# Nanobody Mutants against Ribonuclease VapC

The target is ribonuclease VapC from Betaproteobacteria; the binder is a nanobody.

Target sequence: MIAVDSSVWIDYFRGRATPHTQTLDALLDDSANELVLLDLVLMEVLRGFVHDREQRLARQRLRALPIATAGGEAVALRAADIYREQRRRGVTVRSPIDLMVAAWCVEHGCALLHGDRDFDGIEGLHAWPH

Starting binder sequence: QVQLVESGGGLVQAGGSLRLSCAASGFTFKIPIMHWYRQAPGKEREWVAAITYAWGIGHYADSVKGRFTISRDNAKNTVYLQMNSLKPEDTAVYYCNVLEAVNSESLEEYWGQGTQVTVSS

Predicted starting complex, target first:
């Protein structure tokens, strides 16, 4: 199972060529059943569309992926622990969504496709590709 | 070797249409996000459009939005640029561009030779 961070999805929908968007594109083509979309990521991606037609198309395509609920007590507790641990290492993870995504991945043993150094060093979090 | 070959350029009257093609070959990974750029005489090369591989998501420069449509045929490794309502300011050499992921952290960039589009008033 591979989760994808919001910034990679946003870059993908904007047609930006990065190592992360090209990795996502390959997964969508060949391994879409390995992907999981977190509901908080779904919200963060969809809120960024200005035009209704483009948003409806994106919504339709994203909803074809397996969607998981990111919240819950265990994930919330893990997210708080991650924030505190990263702060002790001199890193401030400013996005509550990023914390919940990382915590969900740790709790479920799910790899995360991301391009954000704020995720570096989180215990139990495995970057995709590893 | 990655190769990109553009075609479909030509001379057209203002208000007319052209369809450009970019045939791609030689990739070692999945077919990457493909781009069109253009360069008018005496100007810097400018980005025109991009399309993703799996979902075919197109994105456009403001100057061409609503007039140009990018599409692809993945079976033929070919990307198309349908250019409608052409204006003299669309006159340029149009280039196909690809960034291929070599590994998880690096891209290699490839360009075609270009195809001339001339829009007469």
């Amino acid at each position: 199972m591979i989760a994808v961070d919001s910034s990679v999805w946003i870059d993908y929908f904007r047609g930006r060529a990065t190592p992360h968007t090209q990795t996502l594109d390959a997964l969508l083509d060949d391994s879409a059943n390995e992907l999981v979309l977190l509901d908080l990521v779904l919200m963060e991606v969809l809120r960024g569309f200005v035009h209704d037609r483009e948003q409806r198309l994106a919504r339709q395509r994203l909803r074809a992926l397996p969607i998981a609920t990111a919240g819950g007590e265990a994930v919330a507790l893990r997210a708080a622990d991650i924030y505190r641990e990263q702060r002790r290492r001199g890193v401030t993870v400013r996005s509550p969504i990023d914390l919940m995504v990382a915590a969900w991945c740790v709790e479920h043993g799910c790899a995360l496709l991301h391009g954000d150094r704020d995720f570096d060093g989180i215990e139990g979090l495995h970057a995709w590709p590893h | 070797q990655v190769q990109l070959v553009e075609s479909g350029g030509g001379l057209v009257q203002a208000g007319g249409s052209l369809r450009l093609s970019c045939a791609a070959s030689g990739f070692t990974f999945k077919i990457p996000i493909m781009h069109w750029y253009r360069q008018a005489p005496g100007k810097e090369r400018e980005w025109v459009a991009a399309i993703t591989y799996a979902w075919g998501i197109g994105h456009y420069a403001d100057s061409v939005k609503g007039r140009f449509t990018i599409s692809r045929d993945n079976a033929k490794n070919t990307v198309y640029l349908q250019m409608n309502s052409l204006k003299p300011e669309d006159t340029a050499v149009y280039y196909c561009n690809v960034l291929e992921a070599v590994n998880s952290e690096s891209l290699e960039e490839y360009w075609g030779q270009g195809t001339q589009v001339t829009v007469s008033s």

Every structure and every effect on binding described here is computed by a prediction model, a reasonable guess at best and not a laboratory measurement. Residues are numbered sequentially along each chain as shown, not by an antibody scheme.

## 1. K30N

The first replacement is in CDR1. Binder Lys30 carries a positive charge and forms salt bridges with two acidic target residues, Asp29 and Asp30. Asparagine is shorter and uncharged.

It is K30N whose predicted consequences for binding are reported here: binding holds, at about the level of the starting design. The running best keeps Lys30.

Asn30 makes no steady contact with the target. Elsewhere, the backbone of binder Ile33 gains a hydrogen bond to target Gln22, and binder Ile57 now packs against target Tyr12. These gains may offset the lost charge pairing.

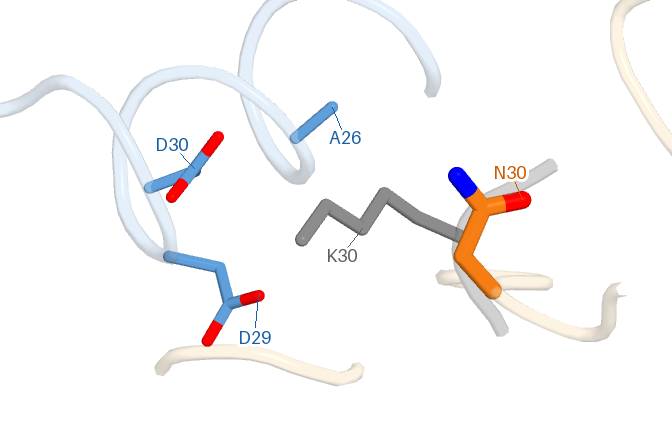
Close-up of K30N, with the old side chain in gray, the new one in orange and the target's Ala26, Asp29 and Asp30 in blue. The close-ups each come from a single predicted structure, whose polar contacts are dashed; some don't hold up in repeat predictions, and the text doesn't count them.

## 2. I57T + L99D

This mutant carries two replacements. Binder Ile57, in CDR2, packs against target Phe13 and Arg61. Binder Leu99, in CDR3, packs against target Ala17, while its backbone hydrogen-bonds to target Gln22. Threonine is more polar than isoleucine, and aspartate brings a negative charge.

If the binder undergoes I57T + L99D, its complex with the target is predicted to form less readily. Both replacements are dropped.

The model does not settle on a reliable placement for this mutant, so no new contacts can be read. Both changes give up nonpolar surface, which may cost packing, but the pair cannot show which one matters more.

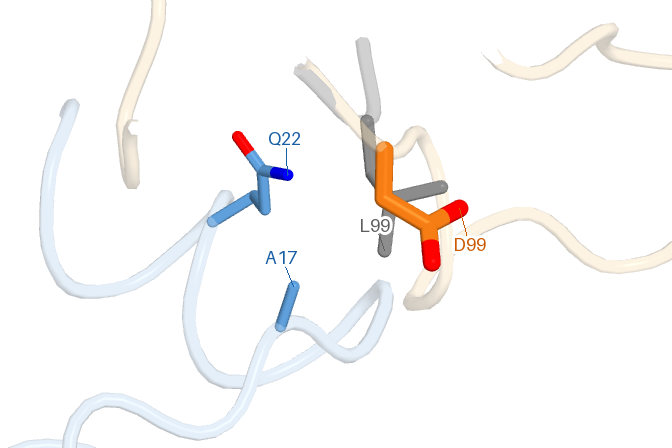
Close-up of L99D, laid onto the earlier design's pose, with the target's Ala17 and Gln22.

## 3. W55D

Binder Trp55, in CDR2, has the widest reach of any residue in this interface. It packs against target Trp9, Tyr12, Phe13, Leu28, Arg61, Leu62 and Leu65, and its backbone hydrogen-bonds to Tyr12 and Arg61. Aspartate is small and negatively charged.

It is binding to the target that is assessed for the W55D mutant; the mutant is predicted to bind less strongly than the running best. Trp55 stays.

Again the placement is too uncertain for contacts to be read. The likely reason is that aspartate cannot replace a large aromatic surface among so many nonpolar neighbors.

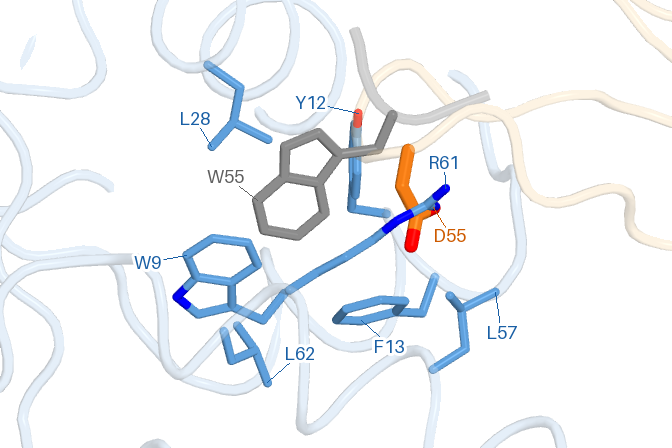
Close-up of W55D, laid onto the earlier design's pose, with the target's Trp9, Tyr12, Phe13, Leu28, Leu57, Arg61 and Leu62.

## 4. K30R + A101L

Two replacements come together here. Binder Lys30 forms its salt bridges with target Asp29 and Asp30; arginine keeps the positive charge. Binder Ala101, in CDR3, packs against target Gln22; leucine is larger and still nonpolar.

Summary for K30R + A101L: a large predicted improvement. Both replacements are carried forward, and this mutant becomes the running best.

Arg30 keeps a salt bridge with Asp29. Leu101 still packs against Gln22 and adds target Pro19. Binder Ile33 also gains packing against target Thr21 and Gln22, and a backbone hydrogen bond to Gln22. The added nonpolar surface at 101 may help, but with two changes at once neither can be given the credit.

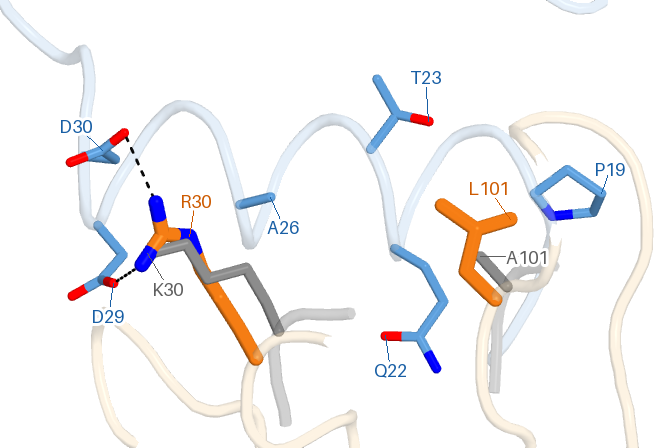
Close-up of K30R + A101L with the target's Pro19, Gln22, Thr23, Ala26, Asp29 and Asp30.

## 5. I57L

With Arg30 and Leu101 in place, binder Ile57 packs against target Phe13. Leucine has the same number of carbons and is equally nonpolar, but it branches at a different point.

The entry is a mutant, the change is I57L, and the predicted verdict is strongly destabilizing for binding. Ile57 stays.

Leu57 actually touches more, packing against both Tyr12 and Phe13. Binder His59 also gains a hydrogen bond to the backbone of Phe13. Against that, binder Thr52 loses its hydrogen bond to Tyr12, Ile33 loses packing against Gly15, and Trp55 loses packing against Leu62. The contacts alone do not explain so large a drop; the different side-chain shape may disturb its neighbors.

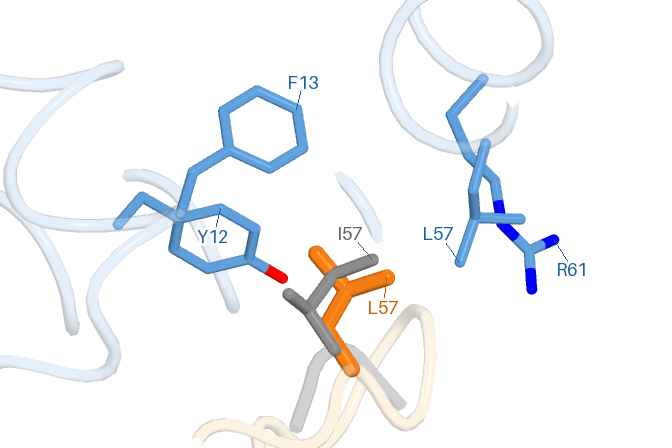
Close-up of I57L with the target's Tyr12, Phe13, Leu57 and Arg61.

## 6. T52S

Binder Thr52, in CDR2, both packs against target Tyr12 and hydrogen-bonds to it. Serine keeps the hydroxyl group but lacks threonine's methyl group.

Adding T52S to the binder should, by prediction, make binding much weaker. The running best keeps Thr52.

Ser52 still packs against Tyr12, but the hydrogen bond is gone. Nearby, binder Ile33 loses packing against target Gly15 and Ala17, and binder Ala50 loses Gly15. The smaller side chain may hold its place against Tyr12 less well.

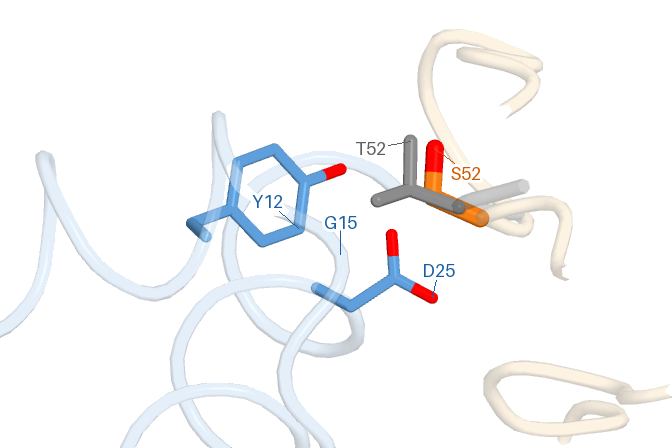
Close-up of T52S with the target's Tyr12, Gly15 and Asp25.

## 7. P32H + S104V

Both positions lie at the margin of the interface. Binder Pro32, in CDR1, makes only slight contact with target Gln22. Binder Ser104, in CDR3, lightly touches target Pro19, Thr23 and Pro129. Histidine is larger and more polar than proline; valine is nonpolar where serine is polar.

It is P32H + S104V whose predicted consequences for binding are reported here: binding worsens greatly. Neither replacement is kept.

His32 adds a slight touch on Asp25, and Val104 loses the one on Thr23. The clearer losses are elsewhere: binder Ile33 no longer packs against Gly15, Trp55 against Leu62, or Leu101 against Gln22. Why these follow is not evident from the contacts, and the two replacements cannot be separated.

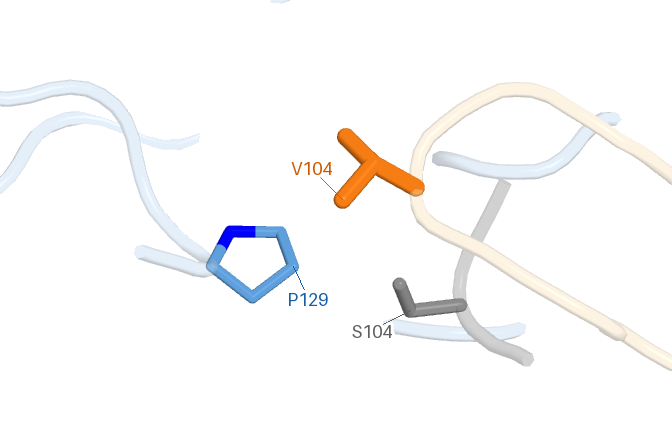
Close-up of S104V with the target's Pro129.

## 8. Y53S + L99N

Binder Tyr53, in CDR2, packs its ring against target Asp29, and its backbone hydrogen-bonds to Asp25. Binder Leu99 packs against target Ala17, with a backbone hydrogen bond to Gln22. Serine is much smaller than tyrosine; asparagine is polar but uncharged.

If the binder undergoes Y53S + L99N, its complex with the target is predicted to form less readily. The running best is unchanged.

Ser53 keeps the backbone bond and exchanges packing for a hydrogen bond to Asp29. Asn99 keeps both of the old contacts. Binder Ile33 loses packing against Gly15 and Ala17, and Thr52 loses its hydrogen bond to Tyr12. The loss of the tyrosine ring may contribute, though the pair alone cannot prove it.

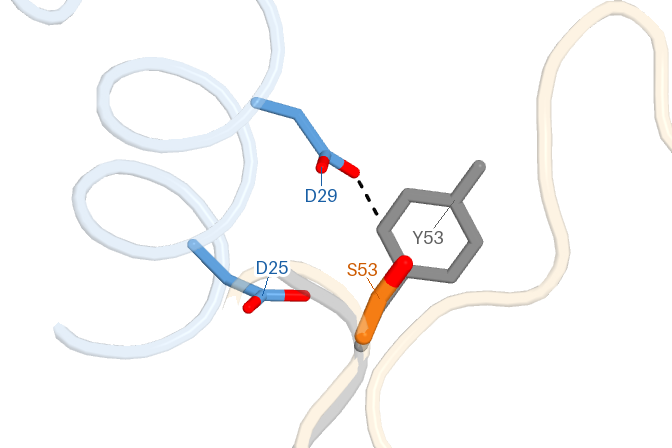
Close-up of Y53S with the target's Asp25 and Asp29.

## 9. I33F + I57L

Binder Ile33, in CDR1, packs against target Gly15, Ala17, Thr21 and Gln22, and its backbone hydrogen-bonds to Gln22. Binder Ile57 packs against Phe13. Phenylalanine is larger and aromatic; leucine is the replacement already seen at 57.

It is binding to the target that is assessed for the I33F + I57L mutant; the mutant is predicted to bind less strongly than the running best. Both isoleucines stay.

Phe33 reaches further, adding Tyr12, Arg16 and Asp25, while Leu57 again touches Tyr12 and Phe13. Yet Thr52 loses its hydrogen bond to Tyr12, and Trp55 loses Leu62. Leu57 is unfavorable by itself, so it may account for some of the loss; the share due to Phe33 is unclear.

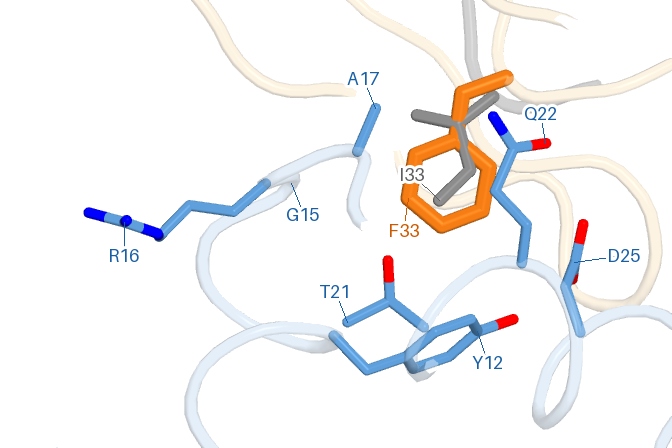
Close-up of I33F with the target's Tyr12, Gly15, Arg16, Ala17, Thr21, Gln22 and Asp25.

## 10. Y53S

This mutant carries the serine at 53 alone, with Leu99 in place. The tyrosine it replaces packs against target Asp29 and hydrogen-bonds through its backbone to Asp25.

Summary for Y53S: a large predicted setback. Tyr53 stays.

Ser53 keeps the bond to Asp25 and gains a hydrogen bond to Asp29. Binder His59 also gains a hydrogen bond to the backbone of Phe13. Meanwhile, Thr52 loses its bond to Tyr12, and both Ile33 and Ala50 lose packing against Gly15. The likely reason is that one small polar contact does not make up for the lost aromatic surface.

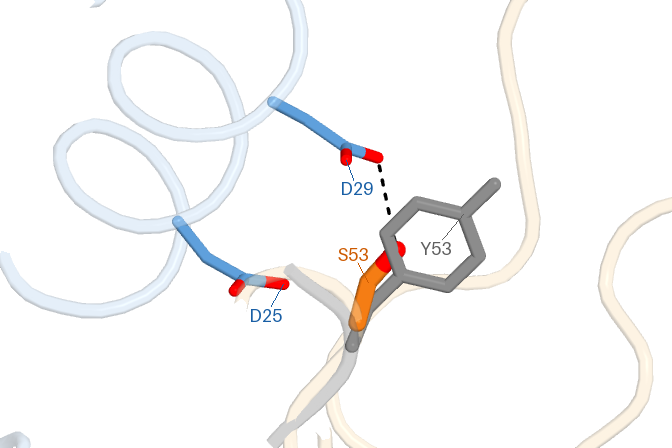
Close-up of Y53S with the target's Asp25 and Asp29.

## 11. I33F + Y53S

Here the larger aromatic at 33 is paired with the small serine at 53. Binder Ile33 starts from its packing on target Gly15, Ala17, Thr21 and Gln22, and Tyr53 from its packing on Asp29.

The entry is a mutant, the change is I33F + Y53S, and the predicted verdict is destabilizing for binding. Neither replacement is carried forward.

Phe33 adds contact with Tyr12 and Asp25 but loses the backbone hydrogen bond to Gln22. Ser53 again hydrogen-bonds to Asp29. Thr52 loses its bond to Tyr12, and Trp55 loses Leu62. The missing tyrosine ring is a likely contributor, and the extra reach of Phe33 does not rescue the mutant.

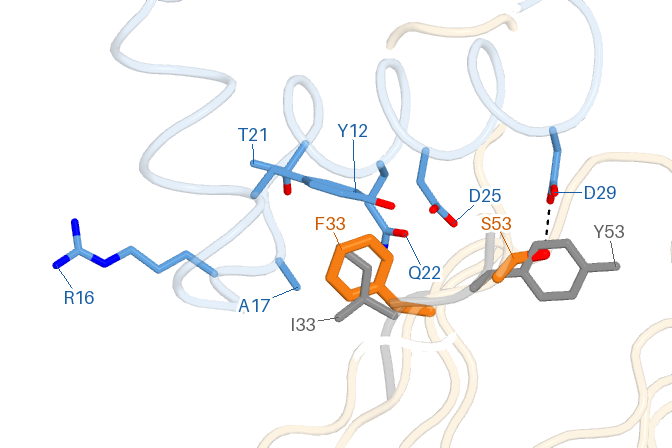
Close-up of I33F + Y53S with the target's Tyr12, Arg16, Ala17, Thr21, Gln22, Asp25 and Asp29.

## 12. Y53S + I57L

Both replacements are in CDR2. Binder Tyr53 packs against target Asp29, and binder Ile57 against target Phe13.

Adding Y53S + I57L to the binder should, by prediction, make binding weaker. Tyr53 and Ile57 both remain.

Ser53 makes its usual hydrogen bond to Asp29, and Leu57 packs against Tyr12, Phe13 and Arg61. The backbone of binder Ala54 gains a hydrogen bond to Tyr12. In exchange, Ile33 loses packing against Gly15, Ala17 and Thr21. Each replacement is unfavorable alone, so a poor result together is unsurprising, and more contacts around 57 do not prevent it.

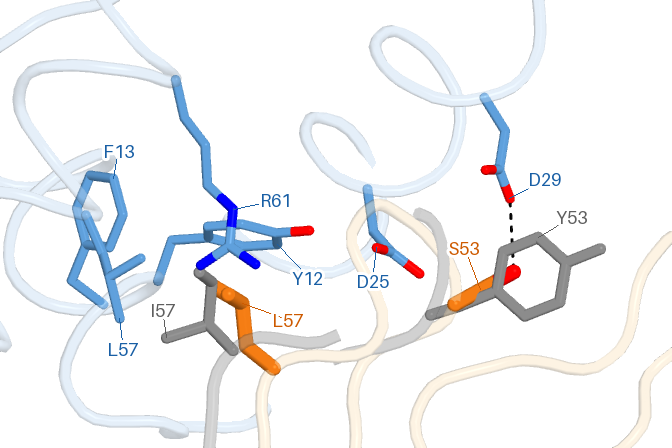
Close-up of Y53S + I57L with the target's Tyr12, Phe13, Asp25, Asp29, Leu57 and Arg61.

## 13. I33F

Phenylalanine at 33 now stands alone. The isoleucine it replaces packs against target Gly15, Ala17, Thr21 and Gln22 and forms a backbone hydrogen bond to Gln22.

It is I33F whose predicted consequences for binding are reported here: binding worsens. Ile33 stays.

Phe33 keeps all the old packing and adds Tyr12, Arg16 and Asp25, but its backbone bond to Gln22 is lost. The backbone of Trp55 gains a bond to Tyr12. The larger ring may fit less comfortably here, though the contact list, longer than before, does not show it directly.

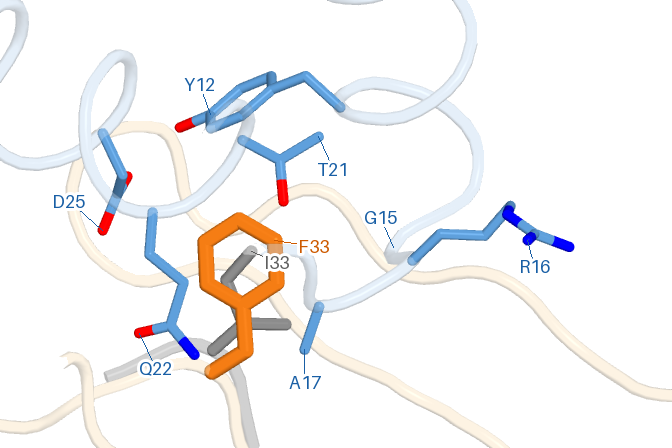
Close-up of I33F with the target's Tyr12, Gly15, Arg16, Ala17, Thr21, Gln22 and Asp25.

## 14. W55M

Binder Trp55 still packs against target Trp9, Tyr12, Phe13, Leu28, Arg61, Leu62 and Leu65, with a backbone hydrogen bond to Arg61. Methionine is nonpolar, like much of this surface, but slimmer and not aromatic.

If the binder undergoes W55M, its complex with the target is predicted to form far less readily. Trp55 stays.

The model gives no dependable placement, so the new contacts remain unknown. Since the charged aspartate and the nonpolar methionine both fare poorly, the likely need is for tryptophan's broad aromatic surface, not merely for a nonpolar side chain.

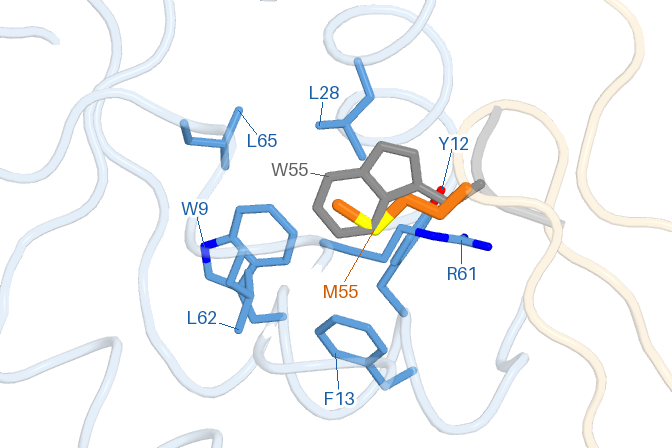
Close-up of W55M with the target's Trp9, Tyr12, Phe13, Leu28, Arg61, Leu62 and Leu65.

## 15. L99N

This mutant has asparagine at 99 with Tyr53 intact. Binder Leu99 packs against target Ala17 and hydrogen-bonds through its backbone to Gln22.

It is binding to the target that is assessed for the L99N mutant; the mutant is predicted to bind more strongly than the running best. Asn99 is carried forward, joining Arg30 and Leu101.

Asn99 keeps both contacts, and the backbone of Trp55 gains a hydrogen bond to Tyr12. So small a change in contacts does not fully explain the gain. Position 99 may simply suit a polar, uncharged side chain.

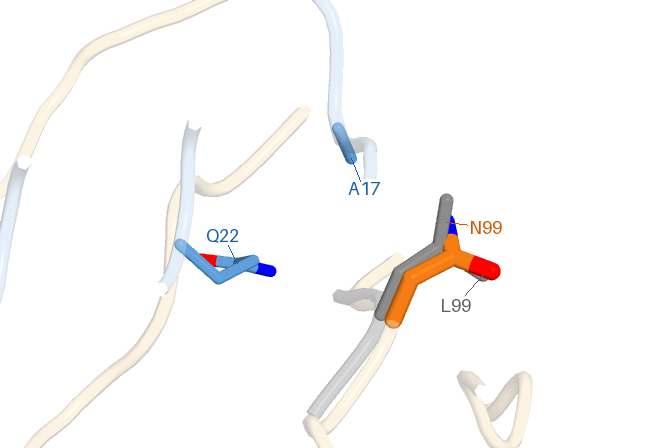
Close-up of L99N with the target's Ala17 and Gln22.

## 16. A54H

Binder Ala54, in CDR2, packs against target Asp25, Leu28 and Asp29, and its backbone hydrogen-bonds to Asp25. Histidine is far larger and polar.

Summary for A54H: a large predicted setback. Ala54 stays.

His54 keeps the backbone bond and gains a hydrogen bond to Asp29, but no longer packs against Asp25. Around it, Arg30 loses packing against Asp29, Ile33 loses packing against Gly15, and binder His35 loses its hydrogen bond to the backbone of Gly15. The likely reason is size: the bulkier side chain may crowd a closely packed spot.

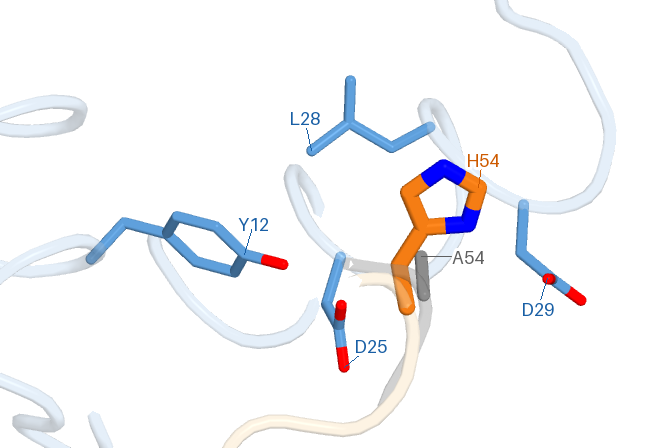
Close-up of A54H with the target's Tyr12, Asp25, Leu28 and Asp29.

## 17. S106M + L107I

Both replacements are in CDR3. Binder Ser106 only grazes target Pro19, while binder Leu107 packs against target Ala17, Thr18 and Pro19. Methionine is larger and nonpolar; isoleucine matches leucine in size but branches differently.

The entry is a mutant, the change is S106M + L107I, and the predicted verdict is strongly destabilizing for binding. Ser106 and Leu107 stay.

Met106 still only grazes Pro19, so its added bulk gains little. Ile107 loses Ala17, and the backbone of Trp55 loses its bond to Tyr12. The altered shape at 107 may matter, but the pair leaves the blame undivided.

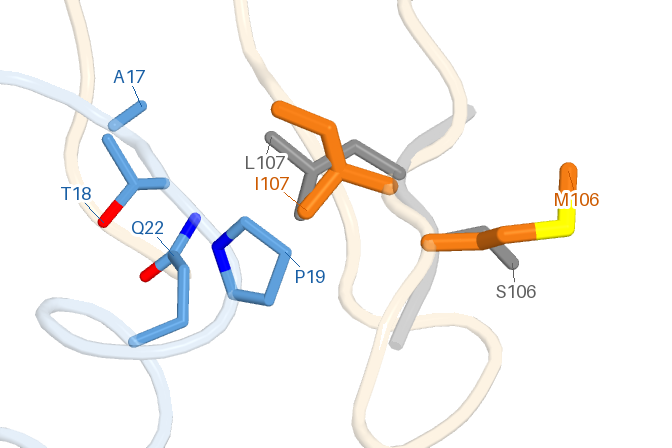
Close-up of S106M + L107I with the target's Ala17, Thr18, Pro19 and Gln22.

## The Final Design

The overall best is the L99N mutant, which carries K30R, L99N and A101L. Its binding is predicted to be far better than that of the starting design, and the model is confident in its interface.

Final binder sequence: QVQLVESGGGLVQAGGSLRLSCAASGFTFRIPIMHWYRQAPGKEREWVAAITYAWGIGHYADSVKGRFTISRDNAKNTVYLQMNSLKPEDTAVYYCNVNELVNSESLEEYWGQGTQVTVSS

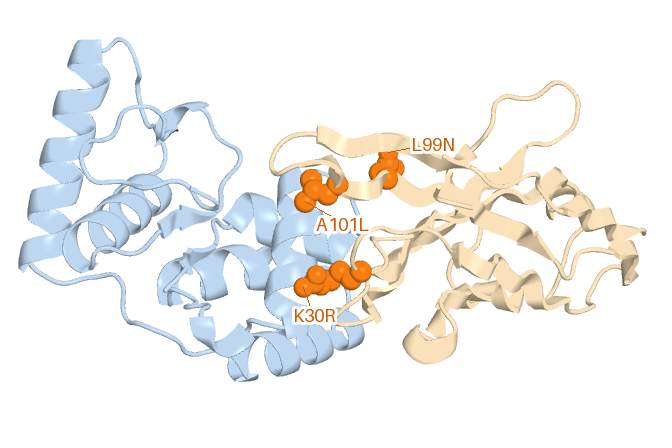
The whole final complex, with the target in pale blue, the binder in pale orange and the side chains that differ from the start as orange spheres.

## What This Target Wants from a Binder

The predictions favor a broad aromatic anchor at binder position 55, set among target Trp9, Tyr12, Phe13, Leu28, Leu62 and Leu65. Neither a small charged residue nor a slimmer nonpolar one replaces tryptophan there.

Around that anchor, they favor keeping CDR2 as it is. Tyrosine at 53 lies against target Asp29, and serine is unfavorable in every mutant that carries it. Threonine at 52 serves target Tyr12 better than serine does. Position 54 favors small alanine over bulky histidine. Isoleucine is preferred at 57, against target Phe13, and at 33, near target Gly15, Thr21 and Gln22. Leucine at 57 and phenylalanine at 33 both touch more of the target yet are predicted to bind worse, so a longer contact list is no guarantee.

At the edges there is room to improve. Asparagine at 99 helps on its own; aspartate there appears only in an unfavorable pair, so its own effect is unknown. Arginine at 30, facing acidic Asp29 and Asp30, and leucine at 101, against Pro19 and Gln22, help as a pair, with their shares unresolved. The charge at 30 may not be essential, since asparagine is neutral there in the starting design.

The predictions advise against P32H with S104V, and against S106M with L107I, without showing which member of either pair does the harm.